Engineer: The target is an archaeal (2Fe-2S)-binding protein: MSDPDTYTLEFVEEGRTIDCAADEYVLDAALEADVEIPYSCLMGICTICSARVEGDIDQSEGAALTEPEIQRGYALTCIGYPRSDLRILTSEGP

The starting binder is a nanobody, with residues numbered sequentially along each chain: QVQLQESGGGLVQAGGSLRLSCAASGRISIRRVWGWYRQAPGKEREFVATINNLLITDYADSVKGRFTISRDNAKNTVYLQMNSLKPEDTAVYYCAVQRPRSPRLESRVKYWGQGTQVTVSS

Analyst: All structures and binding outcomes here are computed predictions, not measurements.

Engineer: Before I put R32K on the order sheet, does it hurt binding?

Analyst: Yes, predicted binding suffers. In the binder's CDR1, R32 forms salt bridges with target E24 and E32. The lysine candidate has no reliable pose. Since the charge is preserved, arginine's reach and broad guanidinium group may be what matters.

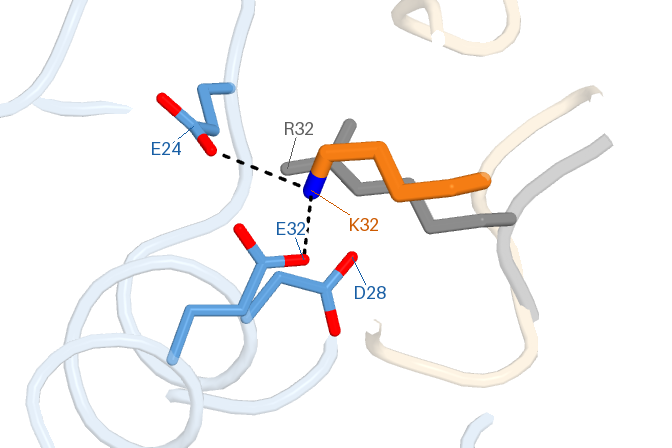
R32K near target E24, D28 and E32, with the old side chain gray, the new one orange and target residues blue. The close-ups each come from a single predicted structure, whose polar contacts are dashed; the text goes by what most predictions agree on, which may be fewer bonds.

Engineer: Does R31M weaken or strengthen binding?

Analyst: It weakens it in the prediction. R31 in CDR1 lies against target Y25, pairs with D28 and hydrogen bonds to the backbone of L42 and C78. Methionine's placement is uncertain, but it cannot replace those polar interactions, and leaving D28 without a partner here may be the cost.

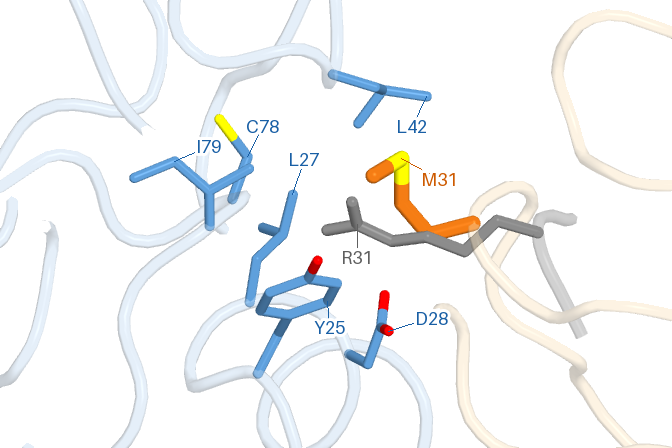
R31M beside target Y25, D28, L42 and C78.

Engineer: Tell me whether S29N affects binding.

Analyst: It seems to: modelled binding weakens. S29 in CDR1 nestles against a target helix, hydrogen bonding to D28 and, through its backbone, to E32. The candidate cannot be placed with confidence. Asparagine can also form hydrogen bonds, so its extra size is the likelier problem.

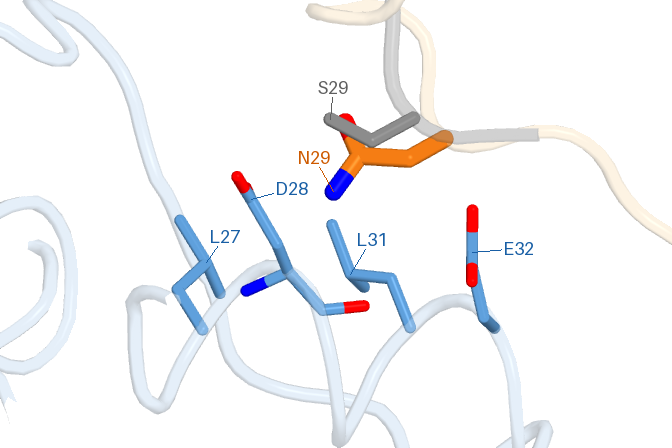
S29N beside target D28, L31 and E32.

Engineer: How does binding shift, if at all, with R27W?

Analyst: It isn't predicted to shift appreciably. R27 in CDR1 rests on target L31 and forms a salt bridge with E36. Tryptophan loses the bridge but keeps L31 and adds contact with E32 and Y39, which may compensate. The starting sequence remains the working design.

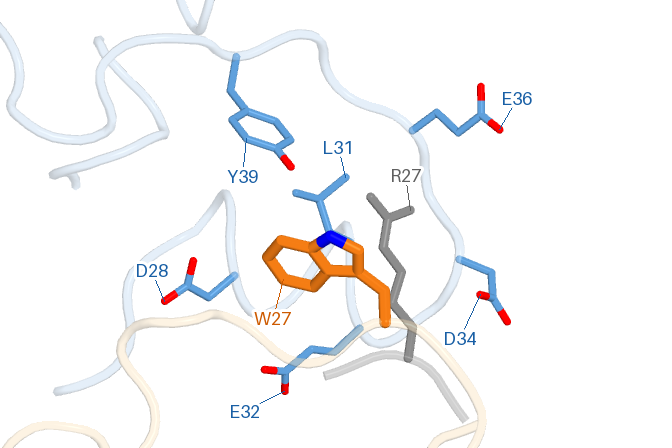
R27W with target L31, E32, E36 and Y39.

Engineer: Could R101L boost binding?

Analyst: No, binding is expected to stay level. R101 in CDR3 forms a salt bridge with target E61, while leucine finds no lasting contact. That bridge appears dispensable, but the substitution offers no gain and is not kept.

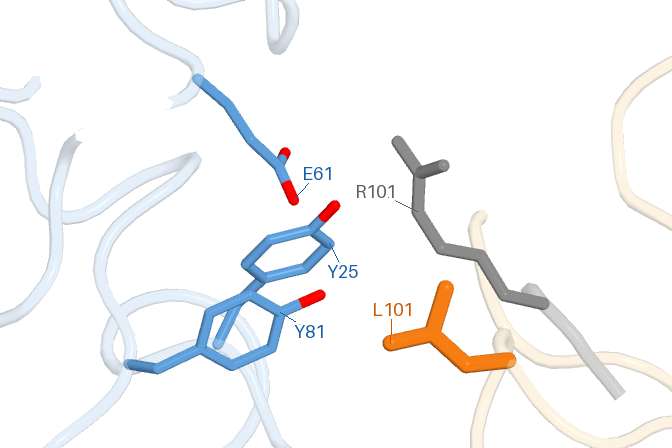
R101L with target Y25, E61 and Y81.

Engineer: Characterise the effect of S107T on binding.

Analyst: Favourable: predicted binding improves, and this becomes the working design. Serine and threonine at this CDR3 position both only graze target M1. Elsewhere, binder R31 gains packing against target L42, while binder R99 stops packing against E24 and binder R108 loses its bridge to D23. These contacts don't clearly explain the gain.

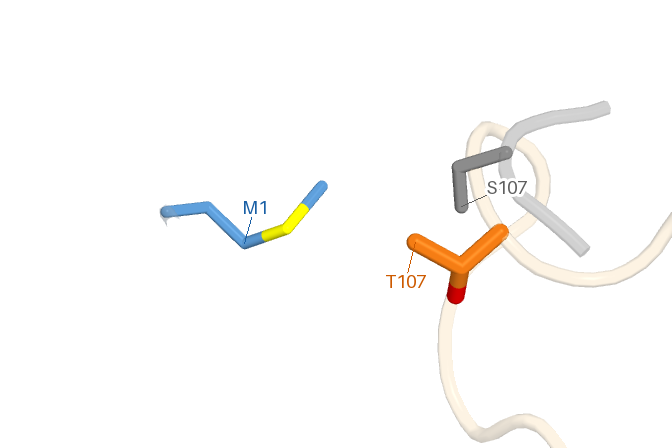
S107T near target M1.

Engineer: Before I order Y111H, does it hurt binding?

Analyst: Yes, computed binding suffers. Y111 in CDR3 hydrogen bonds to target E32. The shorter histidine might not reach that carboxylate, though without a dependable pose this is only an inference.

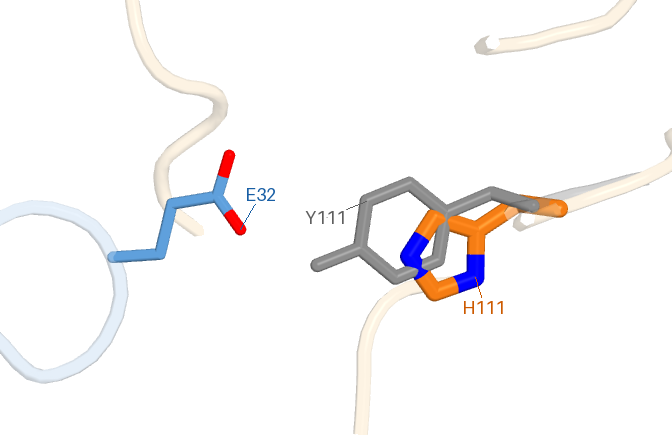
Y111H near target E32.

Engineer: Does I28R strengthen binding or weaken it?

Analyst: It weakens predicted binding sharply. I28 in CDR1 only brushes target E32, and no reliable pose emerges with arginine, so direct contacts explain little. Isoleucine may support the loop's shape in a way that a charged side chain cannot, even near an acidic surface.

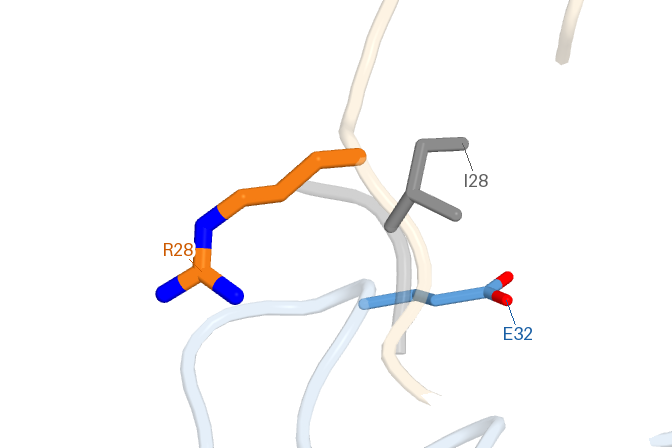
I28R near target E32.

Engineer: Tell me whether I30P changes how the nanobody binds.

Analyst: It seems to: modelled binding improves, and the working design takes it on. Isoleucine at this CDR1 position skims target Y39 and L42, whereas proline settles against Y39. Its compact ring may fit the aromatic surface better while restraining the loop's backbone.

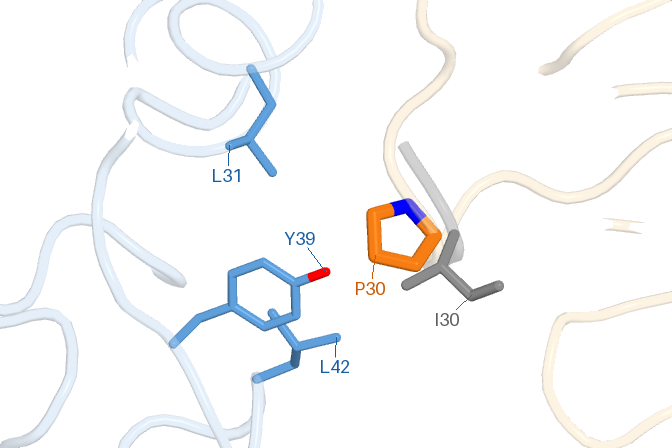
I30P with target L31, Y39 and L42.

Engineer: Which way does binding move, if at all, with R32Y?

Analyst: Downward, in the prediction. Binder R32's salt bridges to target E24 and E32 give way to a hydrogen bond and packing with D28. Binder K110 picks up a bridge to E32, but binder R99 loses its bridges to D23 and E24, and binder P100 comes off target Y25. Taken with the lysine result, this suggests the acidic patch favors both arginine's charge and its shape.

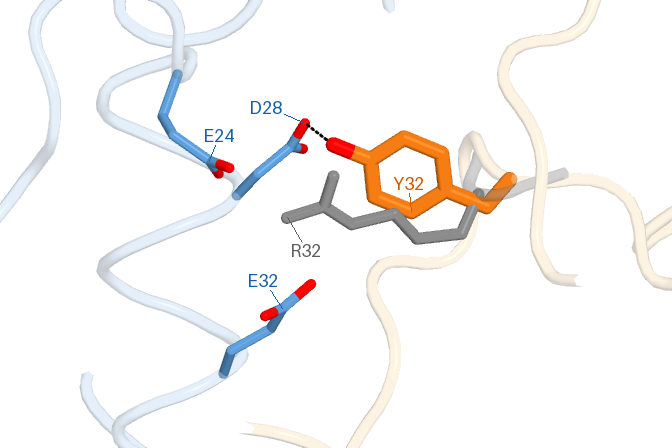
R32Y with target E24, D28 and E32.

Engineer: Could P30F increase affinity?

Analyst: No, it is expected to reduce it greatly. Phenylalanine contacts target L42 instead of Y39, and binder Y111 no longer lies against target E32. The bulky ring may fit poorly here, and any backbone restraint from proline is gone.

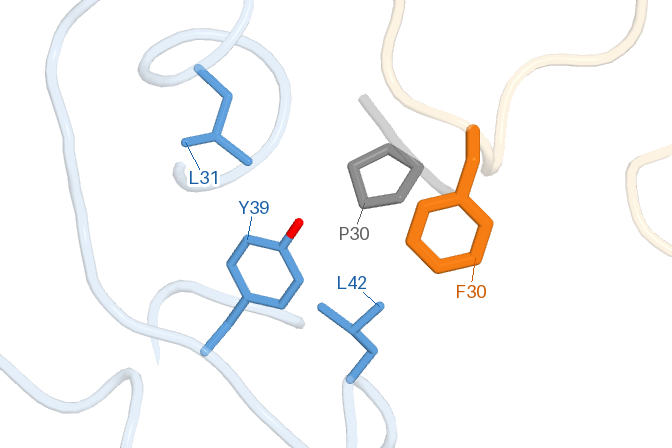
P30F with target L31, Y39 and L42.

Engineer: How would you characterise R31S?

Analyst: Favourable: computed binding improves, so it joins the working design. Serine gives up arginine's contact with target Y25 and its bonds to the backbone of L42 and C78. It still touches L42, and a hydrogen bond replaces the salt bridge to D28. Binder P30 now also reaches target L42, and binder P100 reaches Y81. A small residue may let the loops sit closer while keeping the polar link to D28 that methionine cannot supply.

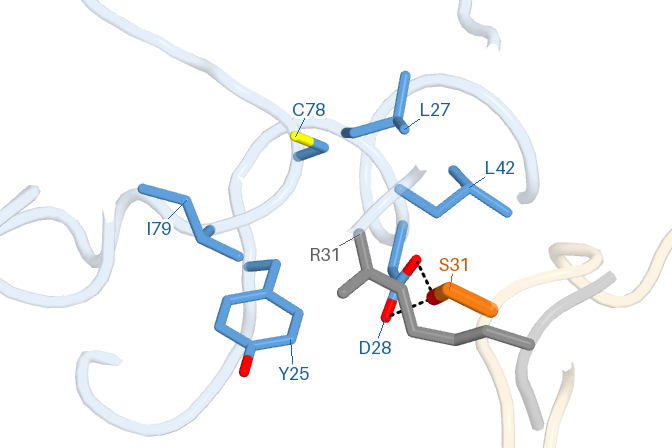
R31S beside target Y25, D28, L42 and C78.

Engineer: Before S29K goes on the order sheet, does it harm binding?

Analyst: Yes, predicted binding suffers badly. Binder S29 fits closely against target D28 and E32, hydrogen bonding to both, and the lysine candidate has no trustworthy pose. As with asparagine, crowding is plausible, and a complementary charge apparently cannot make up for it.

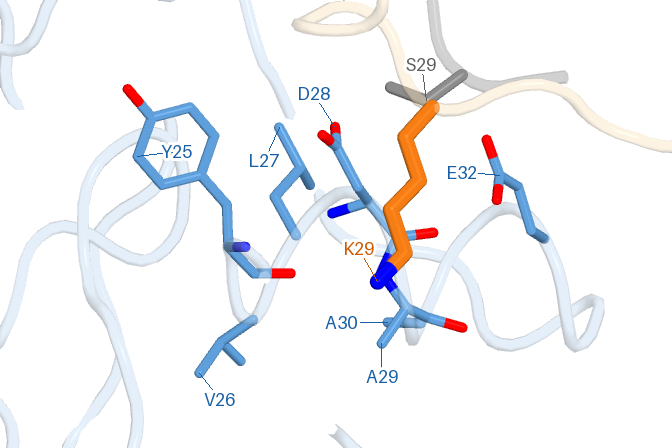
S29K laid onto the earlier design's pose, with target Y25, D28, A29 and E32.

Engineer: Does going back with T107S weaken or strengthen binding?

Analyst: Neither; it's about steady in the prediction. Neither residue holds a consistent target contact in this background, so threonine's earlier advantage may depend on the surrounding sequence. The working design keeps T107.

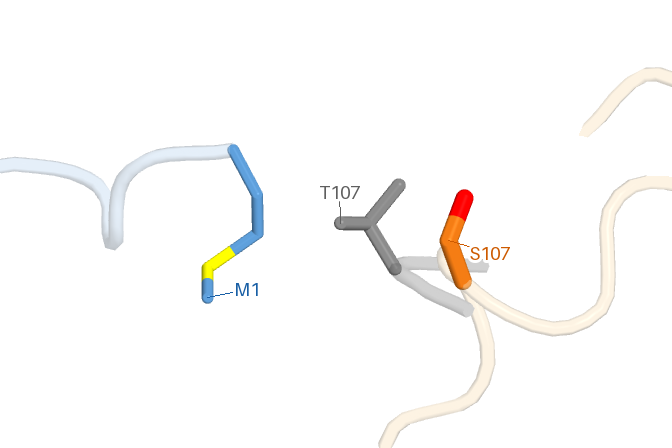
T107S near target M1.

Engineer: Tell me whether R27T has an effect on binding.

Analyst: It seems to: modelled binding weakens. Threonine hydrogen bonds to target D34 but loses arginine's contacts with L31 and E36. Tryptophan also lacks the E36 bridge and holds level, so a side chain large enough to cover L31 looks like the more important feature.

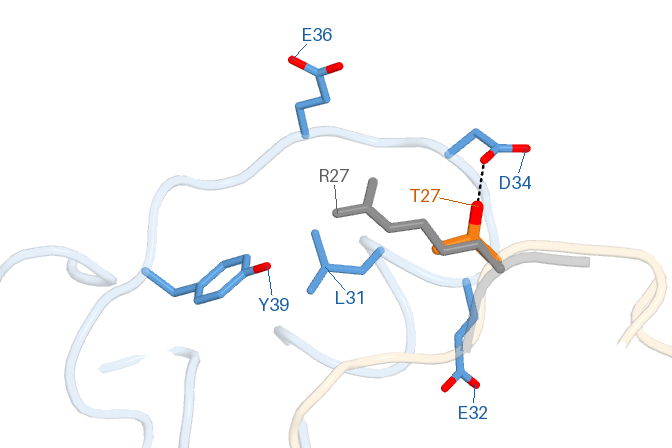
R27T with target L31, D34 and E36.

Engineer: Can you tell me how binding shifts, if at all, with P100I?

Analyst: Predicted binding shifts downward. P100 in CDR3 sits against target E24, Y25 and Y81, while isoleucine contacts D23 instead. Binder R101 gains contact with target Y25 and hydrogen bonds to the backbone of L42 and C78, apparently without making up the loss. Proline may hold CDR3 in a shape better suited to this patch.

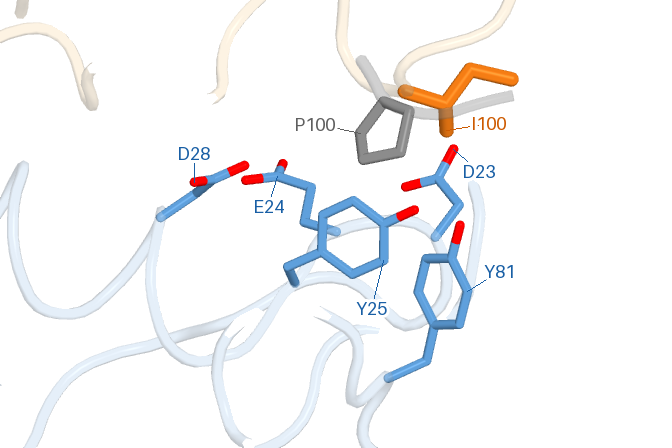
P100I with target D23, E24, Y25 and Y81.

Engineer: Could Q98F boost binding?

Analyst: Yes, it is expected to, and this candidate becomes the working design. Neither glutamine nor phenylalanine at this CDR3 position keeps contact with the target. Elsewhere, binder P30 gains packing against target L31 and binder L54 against M43, while binder Y111 loses its hydrogen bond to E32. The benefit is probably indirect, perhaps through how the loops are arranged.

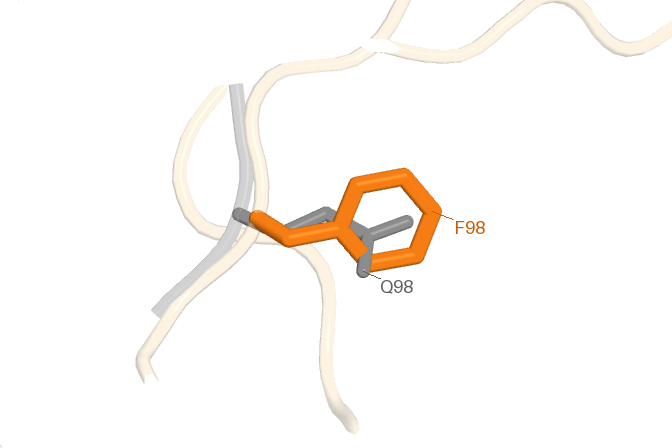
Q98F, with no target residue close enough to be drawn.

Engineer: Characterise the effect of L54G.

Analyst: Neutral: computed binding is essentially unaltered. L54 in CDR2 leans on target M43, and glycine loses that contact, which suggests it contributes little. The working design retains leucine.

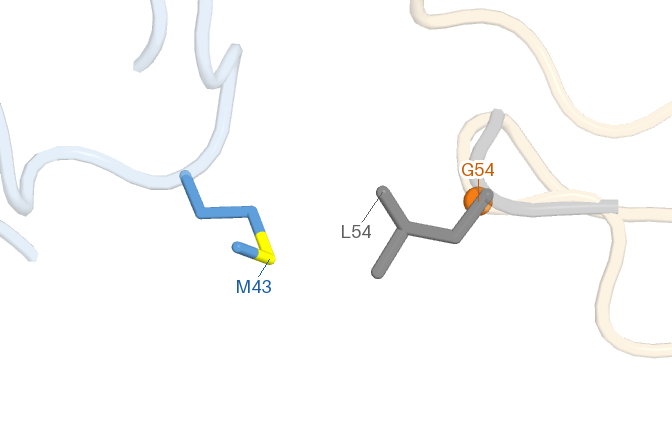
L54G near target M43.

Engineer: Which design comes out best overall?

Analyst: The one carrying I30P, R31S, Q98F and S107T. It is predicted to bind far better than the start, and its modelled interface is confident. Its sequence is: QVQLQESGGGLVQAGGSLRLSCAASGRISPSRVWGWYRQAPGKEREFVATINNLLITDYADSVKGRFTISRDNAKNTVYLQMNSLKPEDTAVYYCAVFRPRSPRLETRVKYWGQGTQVTVSS

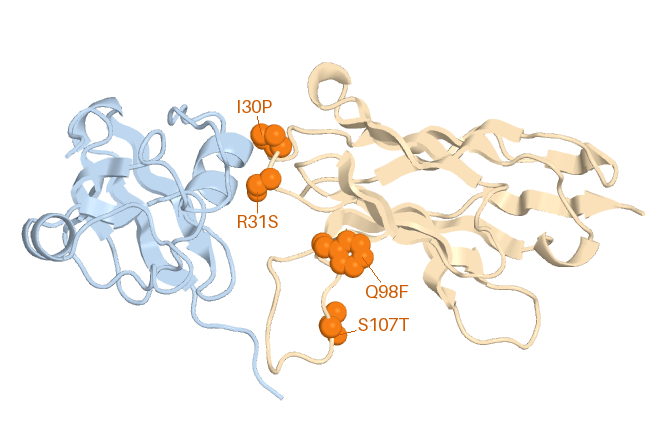
The whole final complex, with the target pale blue, the binder pale orange and side chains that differ from the start as orange spheres.

Engineer: What does this target want from a binder?

Analyst: The predictions favor a compact stretch of CDR1 flanked by long, basic side chains. Binder S29 and S31 hydrogen bond to target D28, with P30 between them against target L31, Y39 and L42. On one side, binder position 27 does best with a large residue that covers target L31, either arginine or tryptophan. On the other, binder R32 bridges target E24, D28 and E32.

In CDR3, the favored design has P100 against target E24, Y25 and Y81. Binder R99 pairs with target D23 and E24, and binder K110 with E24, although no candidate tests those two directly. Binder F98 seems to help indirectly, the benefit of T107 is less certain, and the contacts of L54 and R101 appear optional.

The predictions argue against larger residues at binder position 29, phenylalanine at 30, methionine at 31 and a short side chain at 27, and against the replacements tried for I28, R32, P100 and Y111. Positive charge appears to suit this acidic surface only where the side chain also fits.